Side-chain changes in a nanobody against a DUF465 protein

The starting design is a nanobody of 117 residues, modelled against a largely helical surface of a DUF465 domain-containing protein from Acidobacteriota. Nothing here was measured: the structures and outcomes all come from structure prediction.

Target sequence: MMREPMVQEGFEISPRFRRSIEERIARLEEGADFDEAQLQFLTDQDHIRRQVRLVAVERAEALRMRLFLDRAGTRLPRPLIALDKKIS

Starting nanobody: QVQLVESGGGLVQPGGSLRLSCAASRSLSSFITMGWYRQAPGKERESVASHDTRGFALYADSVKGRFTISRDNAKNTVYLQMNSLKPEDTAVYYCTTIDRETGERSWGQGTQVTVSS

Co-folded model of the target and the binder:
Amino acid sequence: MMREPMVQEGFEISPRFRRSIEERIARLEEGADFDEAQLQFLTDQDHIRRQVRLVAVERAEALRMRLFLDRAGTRLPRPLIALDKKIS
Amino acid sequence: QVQLVESGGGLVQPGGSLRLSCAASRSLSSFITMGWYRQAPGKERESVASHDTRGFALYADSVKGRFTISRDNAKNTVYLQMNSLKPEDTAVYYCTTIDRETGERSWGQGTQVTVSS
């Protein structure tokens, strides 16, 4: 198990990991959309407040993940041709 | 608190149309939900239509295809276009919003819609 370094500008992730984050973002946003749609039918004010908070949390988490993806590069296996110049 | 002022109600014959307006005292971006409820005499208040922050509309089954909710963000106004009106649509119609940050629901004063020959 590799210990992750501290995040810096220009870090990279695998394409498989990128897709997994994209899938989680989609689930969070779909859940938030559903939870927001239910607000119209709620009558209990304490329940409404909790639901509004839930929607805000779900959307904020999705946004943080989108910002993470915007900063991340895509790590690909080094082509043998390109890397042979640097092996010594 | 937000002030919500409805207008556009009245008496109309079956099959007729009305457009309700709801002017809000704040930007519509302040609300996570804005929409319309109605209450007929002797009945519970029920949801009619709503707009969410993405611009999607939800409708009660009884009004689908006949009513359209819309908004004008520049005028802080929400509309309900009601077509093909039936006597069963007779009710007081209320504008309602939920504050995006506090979760507080607010109500307008209501506007009477009467569908009768």

Residues are numbered sequentially along each chain, without an antibody numbering scheme. In CDR1, the first of the three binding loops, Ile32 rests on the target's Glu36, Leu39, Val52 and Val55. In CDR2, Ser50 lies against target Gln40, Leu58 against Ala37, and Asp52 beside Glu36, while Thr53 hydrogen-bonds to Glu36 and Arg54 forms a salt bridge with Asp33.

In CDR3, Ile98 touches target Leu39 and Ile48, and Glu104 pairs with Arg49. The backbones of Gly103 and Arg105 hydrogen-bond to target Gln45, and the Arg105 side chain reaches the backbone of Leu39 and Leu42. Framework residue Tyr37 bonds to the backbone of target Gln40. Each step alters the current lead, the best design so far, and every substitution is in the binder.

The first step puts aspartate in place of Ile98 in CDR3, and the variant is predicted to perform far worse against the target than the starting design. Isoleucine lay against the target's Leu39 and Ile48; with aspartate, the model cannot place the nanobody reliably. A likely reason is that burying a carboxylate among hydrocarbon side chains strips away its water and offers no polar partner in return.

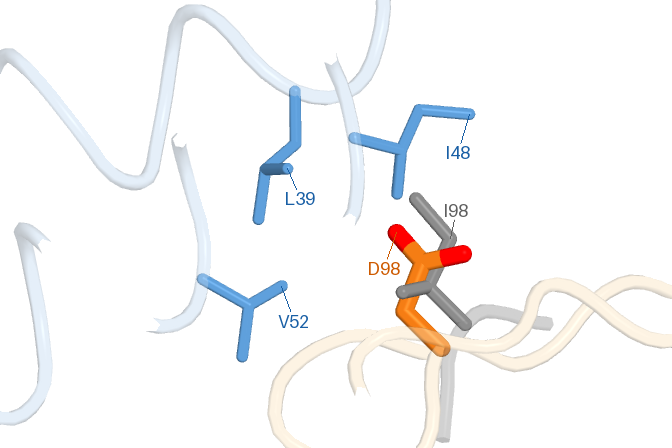
Aspartate in place of Ile98 near target Leu39, Ile48 and Val52, with the old side chain gray, the new one orange and target residues blue. Here and below, any dashes link polar atoms that lie close in one sampled model; a bond that most other predictions lack is treated as absent in the text.

With tyrosine in place of Arg105, also in CDR3, predicted binding trails far behind that of the current lead. No dependable arrangement of the complex emerges. Arginine's long, flexible side chain donated hydrogen bonds to the target backbone at Leu39 and Leu42, and a rigid ring with a single hydroxyl probably cannot reproduce that geometry.

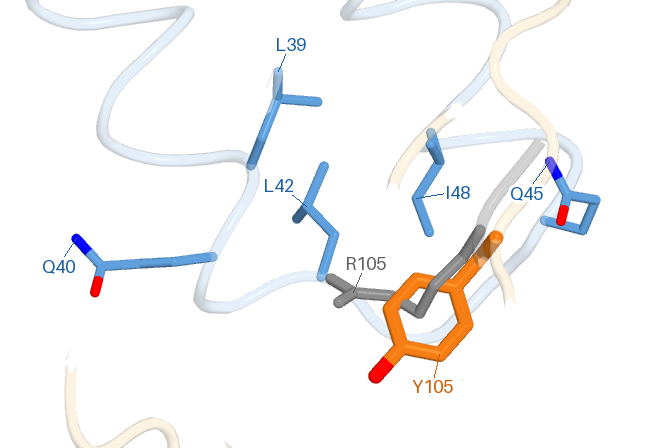
Tyrosine in place of Arg105, with target Leu39, Gln40, Leu42, Gln45 and Ile48.

When glutamate in place of Asp52 and histidine in place of Leu58 are introduced into CDR2, predicted binding is essentially unchanged, and the lead stays. Glutamate keeps a negative charge next to the target's Glu36, and histidine rests on Ala37 as leucine did, though binder Thr53 loses its packing against Glu36. The pair seems to leave the local chemistry much as it was.

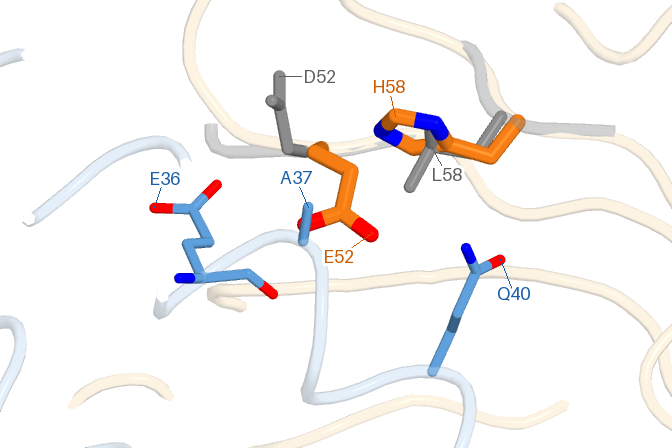
Glutamate in place of Asp52 and histidine in place of Leu58, with target Glu36, Ala37 and Gln40.

As a result of lysine in place of Phe56 in CDR2, predicted affinity increases, and this variant becomes the current lead. Neither side chain makes a consistent contact with the target here, so the contacts do not explain the gain. A positive charge may suit a loop facing the target's acidic Asp33 and Glu36, but that is conjecture.

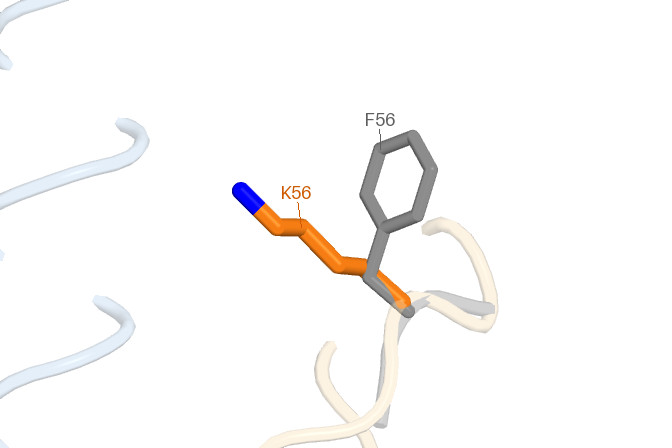
Lysine in place of Phe56, with no target residue close enough to be drawn.

Within CDR2, aspartate in place of Ser50 together with methionine in place of Arg54 is predicted to disfavor binding. Aspartate still lies against target Gln40, and binder Thr33 gains a contact with Leu39. Methionine makes no lasting contact, giving up arginine's salt bridge with target Asp33 along with its unfavorable proximity to Arg59. Both substitutions make the loop more negative near an acidic patch, and either could be responsible.

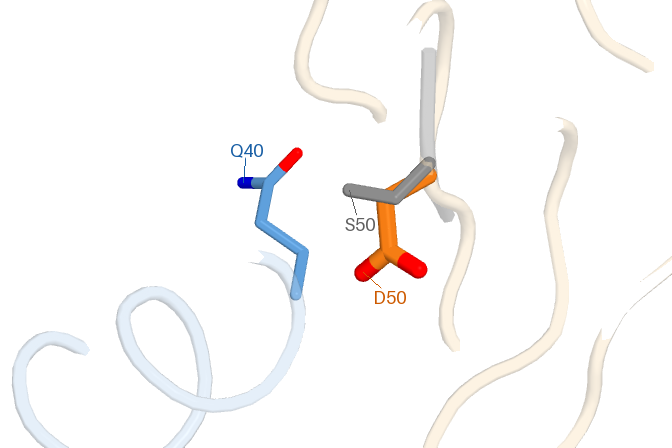
Aspartate in place of Ser50, with target Gln40.

The next step combines glycine in place of Asp52 with leucine in place of Gly103, and the variant is predicted to perform worse than the current lead. Glycine removes both the like charge and the packing beside target Glu36. Leucine, in CDR3, keeps the backbone hydrogen bond to target Gln45 and adds contacts with Arg49 and Val52, while binder Arg54 comes to rest against Arg59. Much of this looks helpful, and the contacts give no clear account of the loss.

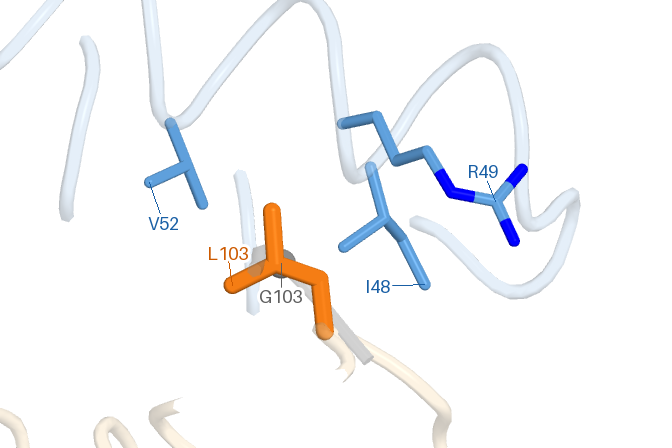
Leucine in place of Gly103, with target Ile48, Arg49 and Val52.

Predicted binding by the variant with glutamate in place of Gly103 trails that of the current lead. The backbone bond to target Gln45 survives, and the new side chain touches Val52 but forms no salt bridge with nearby Arg49. Elsewhere, binder Trp107 meets target Thr43 and Ile32 loses Leu39, which suggests that the nanobody shifts to make room.

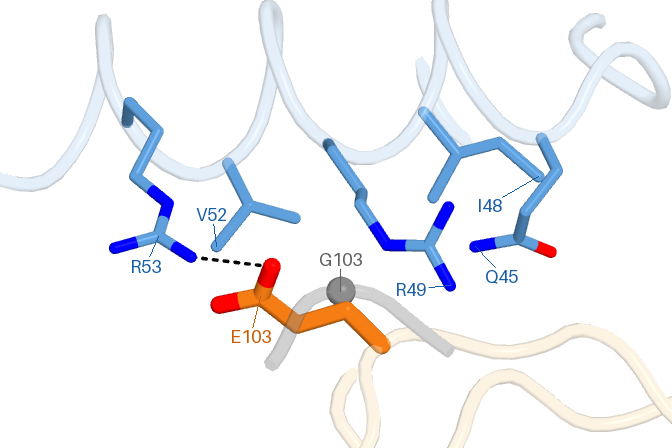
Glutamate in place of Gly103, with target Gln45, Ile48, Arg49, Val52 and Arg53.

When leucine in place of Gly103 is introduced on its own, predicted binding is weakened. Leucine again reaches target Arg49 and Val52 and keeps the bond to Gln45. However, binder Ile32 leaves Glu36 and Leu39, and Ser50 leaves Gln40, as Tyr37, Arg105 and Trp107 settle against target Thr43. In this lead, the local gain appears to be paid for with contacts elsewhere.

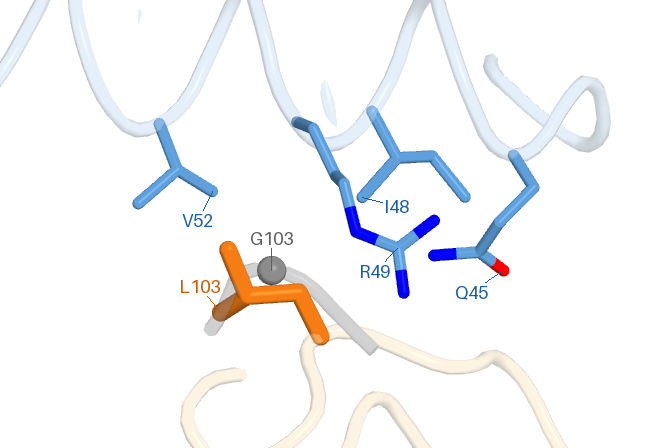
Leucine in place of Gly103, with target Gln45, Ile48, Arg49 and Val52.

As a result of threonine in place of Met34 in CDR1, predicted affinity decreases. Neither residue holds a regular contact with the target, yet binder Ser50 loses its packing on Gln40. This position usually points into a nanobody's core, so a shorter, more polar side chain may support the binding surface less well.

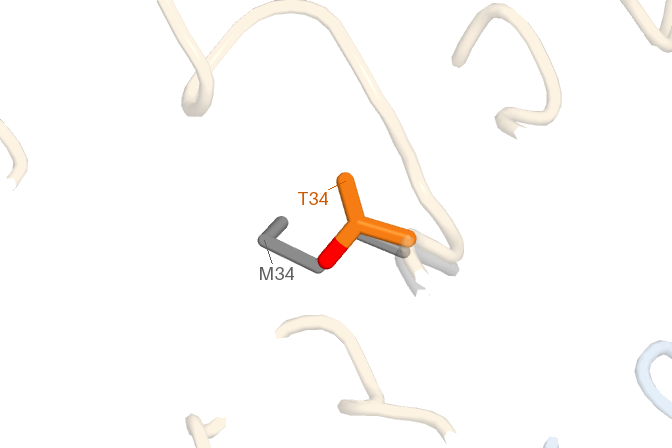
Threonine in place of Met34, with no target residue near enough to appear.

Glutamine in place of Gly103 is predicted to disfavor binding. It retains the backbone bond to target Gln45 and touches Val52. Binder Tyr37, Arg105 and Trp107 again meet target Thr43, while Ile32 loses Leu39 and Ser50 loses Gln40. Since acidic, hydrophobic and neutral polar side chains all disturb this lead similarly, added bulk is a likelier cause than any particular chemistry.

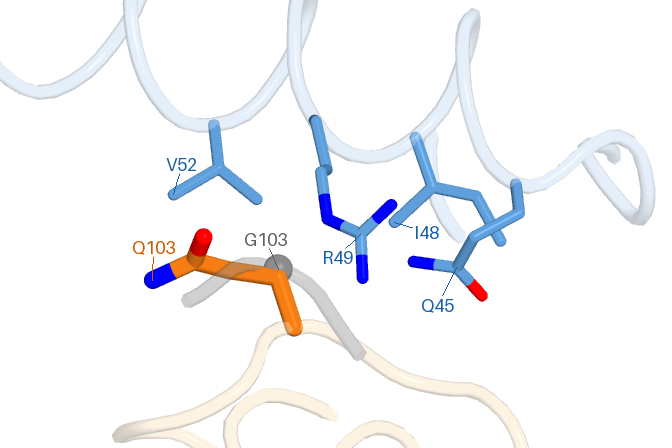
Glutamine in place of Gly103, with target Gln45, Ile48, Arg49 and Val52.

With valine in place of Thr33 and threonine in place of Met34, both in CDR1, the variant is predicted to perform worse than the current lead. Thr33 only grazed target Glu36, Leu39 and Gln40, whereas valine packs against Leu39. Position 34 still has no stable contact, and binder Ser47 and Ser50 lose target Phe41 and Gln40, respectively. Because the substitution at 34 was unfavorable alone, this result says little about valine.

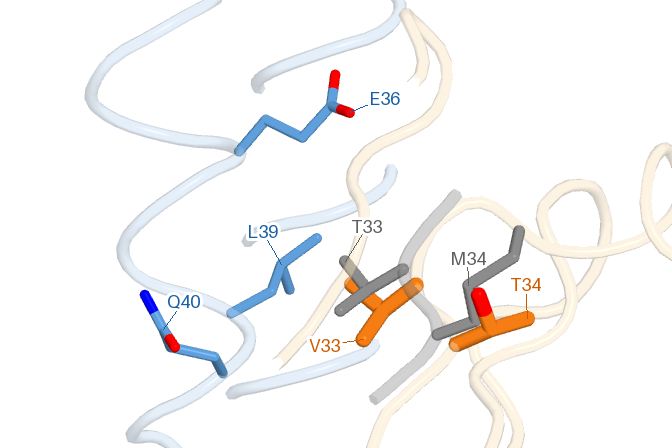
Valine in place of Thr33 and threonine in place of Met34, with target Glu36, Leu39 and Gln40.

For threonine in place of Ile32 combined with leucine in place of Ser50, predicted binding falls far short of that of the current lead. The model finds no trustworthy placement. Isoleucine covered target Glu36, Leu39 and Val55, a mostly hydrophobic surface for which threonine is smaller and more polar, and leucine may crowd Gln40 where serine fitted. The two effects cannot be separated.

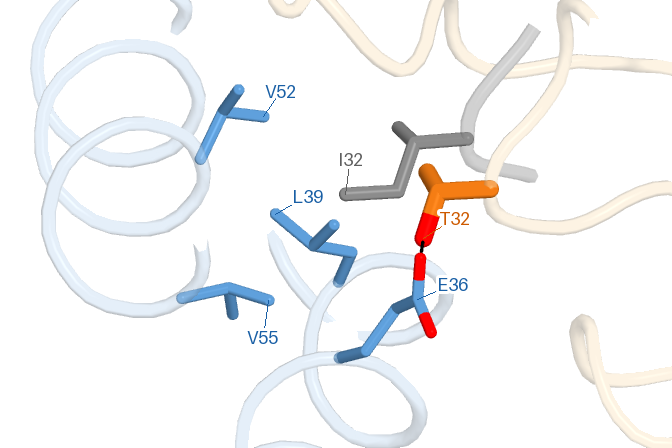
Threonine in place of Ile32, with target Glu36, Leu39, Val52 and Val55.

When leucine in place of Arg105 is introduced, predicted binding is greatly weakened. In the current lead, arginine hydrogen-bonds to the target backbone at Leu39, Gln40 and Leu42. Leucine keeps the bond from its own backbone to Gln45 and touches Ile48, but its side chain has no hydrogen-bond donor. Binder Thr33 gains target Leu39, while Tyr37 loses its packing on Gln40 and Ser47 loses Phe41. Hydrophobic contact seems a poor exchange for arginine's bonds.

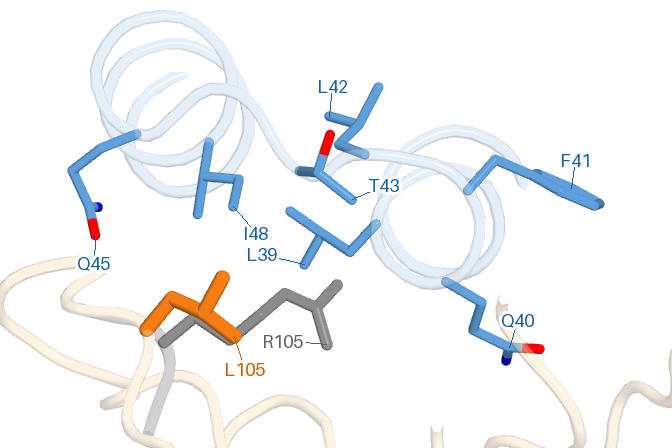
Leucine in place of Arg105, with target Leu39, Gln40, Leu42, Gln45 and Ile48 among the residues drawn.

As a result of valine in place of Thr33 and glutamine in place of Arg105, predicted affinity decreases sharply. Valine again packs on target Leu39, but glutamine retains only the backbone bond to Gln45, and binder Ser47 and Ser50 lose Phe41 and Gln40. Given the other replacements at 105, losing arginine is the probable cause. Glutamine can donate hydrogen bonds, but it is shorter and uncharged.

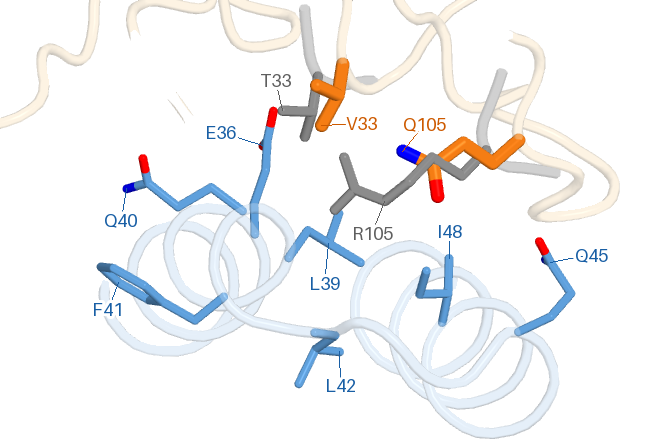
Glutamine in place of Arg105 and valine in place of Thr33, with target residues including Leu39, Gln40, Leu42 and Gln45.

Valine in place of Thr33 together with glycine in place of Asp52 is predicted to favor binding, and both are carried into the new lead. Valine is close to threonine in shape, with a methyl group for the hydroxyl, and it turns glancing contacts into packing on target Leu39 and Gln40. Glycine only brushes Glu36 and removes the negative charge beside it. Both are plausible gains, though neither is tested alone. Each appeared earlier in an unfavorable pair, which shows how little a pair reveals about its members.

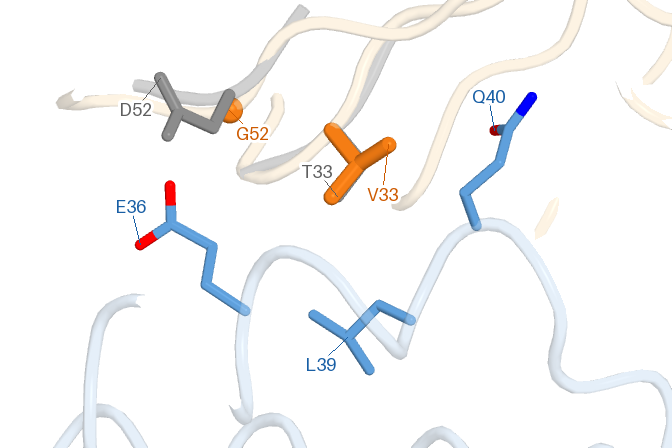
Valine in place of Thr33 and glycine in place of Asp52, with target Glu36, Leu39 and Gln40.

With serine in place of Thr53 in CDR2, the variant is predicted to perform on par with the current lead, and it is not carried forward. Serine keeps the backbone and side-chain hydrogen bonds to target Glu36 but loses threonine's packing there, while binder Ser47 gains contact with Gln40. The hydroxyl appears to matter more than the methyl group.

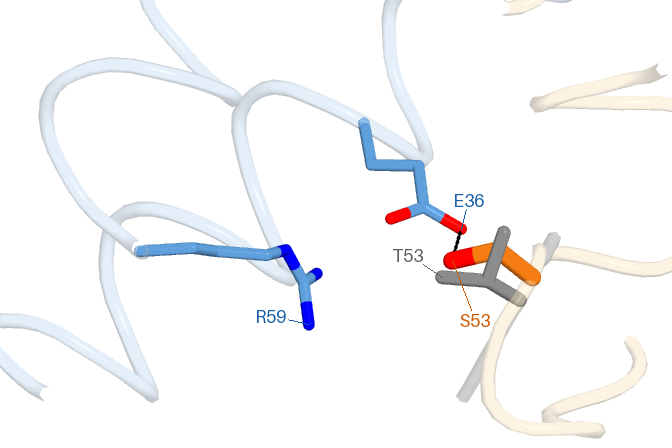
Serine in place of Thr53, with target Glu36 and Arg59.

Predicted binding by the variant with serine in place of Thr53 and leucine in place of Gly103 surpasses that of the current lead, which it replaces. Serine holds its bonds to target Glu36, and leucine keeps the bond to Gln45 while packing on Arg49 and Val52. Binder Val33 now touches target Ala37, Ser50 bonds to the Ala37 backbone, and Lys56 reaches Asp33. In exchange, binder Ile32 loses Val55, and Trp36 and Ser47 each lose a hydrogen bond to Gln40.

Serine alone was neutral, so adding leucine makes the difference here, although it was unfavorable earlier. This time Ile32 keeps its hold on target Leu39. Perhaps Val33 and the smaller residues at 52 and 53 let the nanobody accommodate the extra bulk, but their separate roles are unresolved.

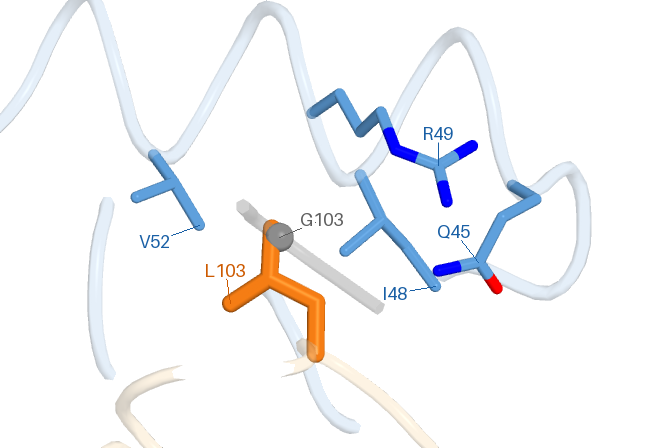
Leucine in place of Gly103, with target Gln45, Ile48, Arg49 and Val52.

When proline in place of Ile32 and glutamate in place of Gly35 are introduced into CDR1, predicted binding is greatly weakened. The complex can no longer be modelled with confidence. Isoleucine lay on target Glu36, Leu39 and Val52, and proline both shortens that reach and constrains the backbone. Gly35 just skimmed Gln40, where a charged side chain may not fit. Either could account for the loss.

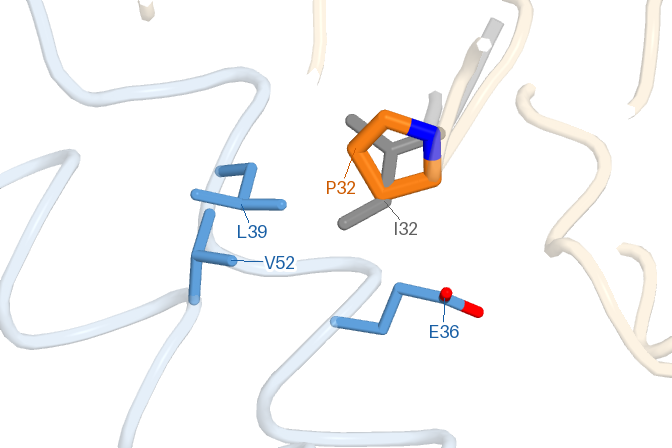
Proline in place of Ile32, with target Glu36, Leu39 and Val52.

As a result of proline in place of Gly35 and leucine in place of Ser50, predicted affinity decreases steeply, again without a reliable placement. Ser50 bonded to the backbone of target Ala37 and lay against Gln40 and Phe41. Leucine lacks its hydroxyl and needs more room, while proline may distort the strand at 35. Small residues seem to suit this area around Gln40, though neither substitution is isolated.

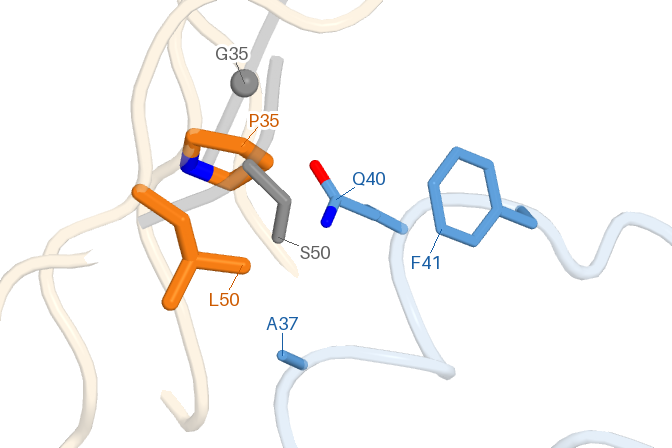
Leucine in place of Ser50 and proline in place of Gly35, with target Ala37, Gln40 and Phe41.

The best design overall carries valine in place of Thr33, glycine in place of Asp52, serine in place of Thr53, lysine in place of Phe56 and leucine in place of Gly103. It is predicted to bind far better than the starting design, and its interface is modelled with confidence.

Final nanobody: QVQLVESGGGLVQPGGSLRLSCAASRSLSSFIVMGWYRQAPGKERESVASHGSRGKALYADSVKGRFTISRDNAKNTVYLQMNSLKPEDTAVYYCTTIDRETLERSWGQGTQVTVSS

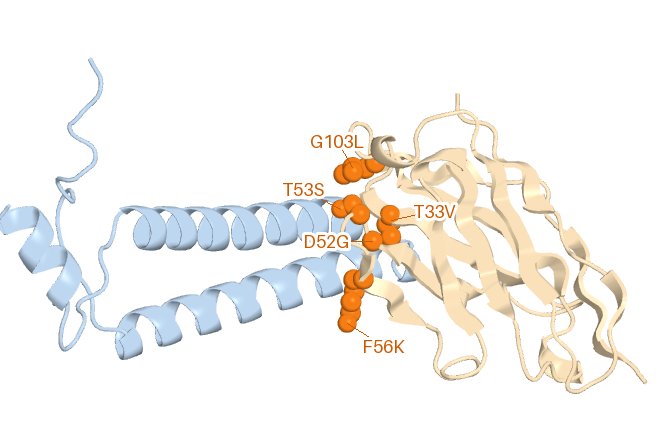
The whole final complex, with the target pale blue, the binder pale orange and the side chains that differ from the start as orange spheres.

Against this target, the predictions favor hydrophobic side chains around its Leu39, supplied by binder Ile32, Val33 and Ile98. They strongly favor arginine at 105, which in the final model bonds to target Gln40 and the Leu42 backbone. Gln40 is a hub, also met by binder Met34, Tyr37, Ser47, Ser50 and Thr96. Along the target's acidic stretch, the favored design has glycine at 52, a hydroxyl at 53 for Glu36, where serine or threonine serves, and lysine at 56. Leucine at 103 can cover target Arg49 and Val52, but is favored only alongside the changes at 33, 52 and 53.

The predictions argue against aspartate at 98, replacing Arg105, threonine at 34, and bulk at 103 without those accompanying changes. On the weaker evidence of paired substitutions, they also favor keeping Ile32 and Arg54, leaving positions 35 and 50 small, and avoiding proline in CDR1.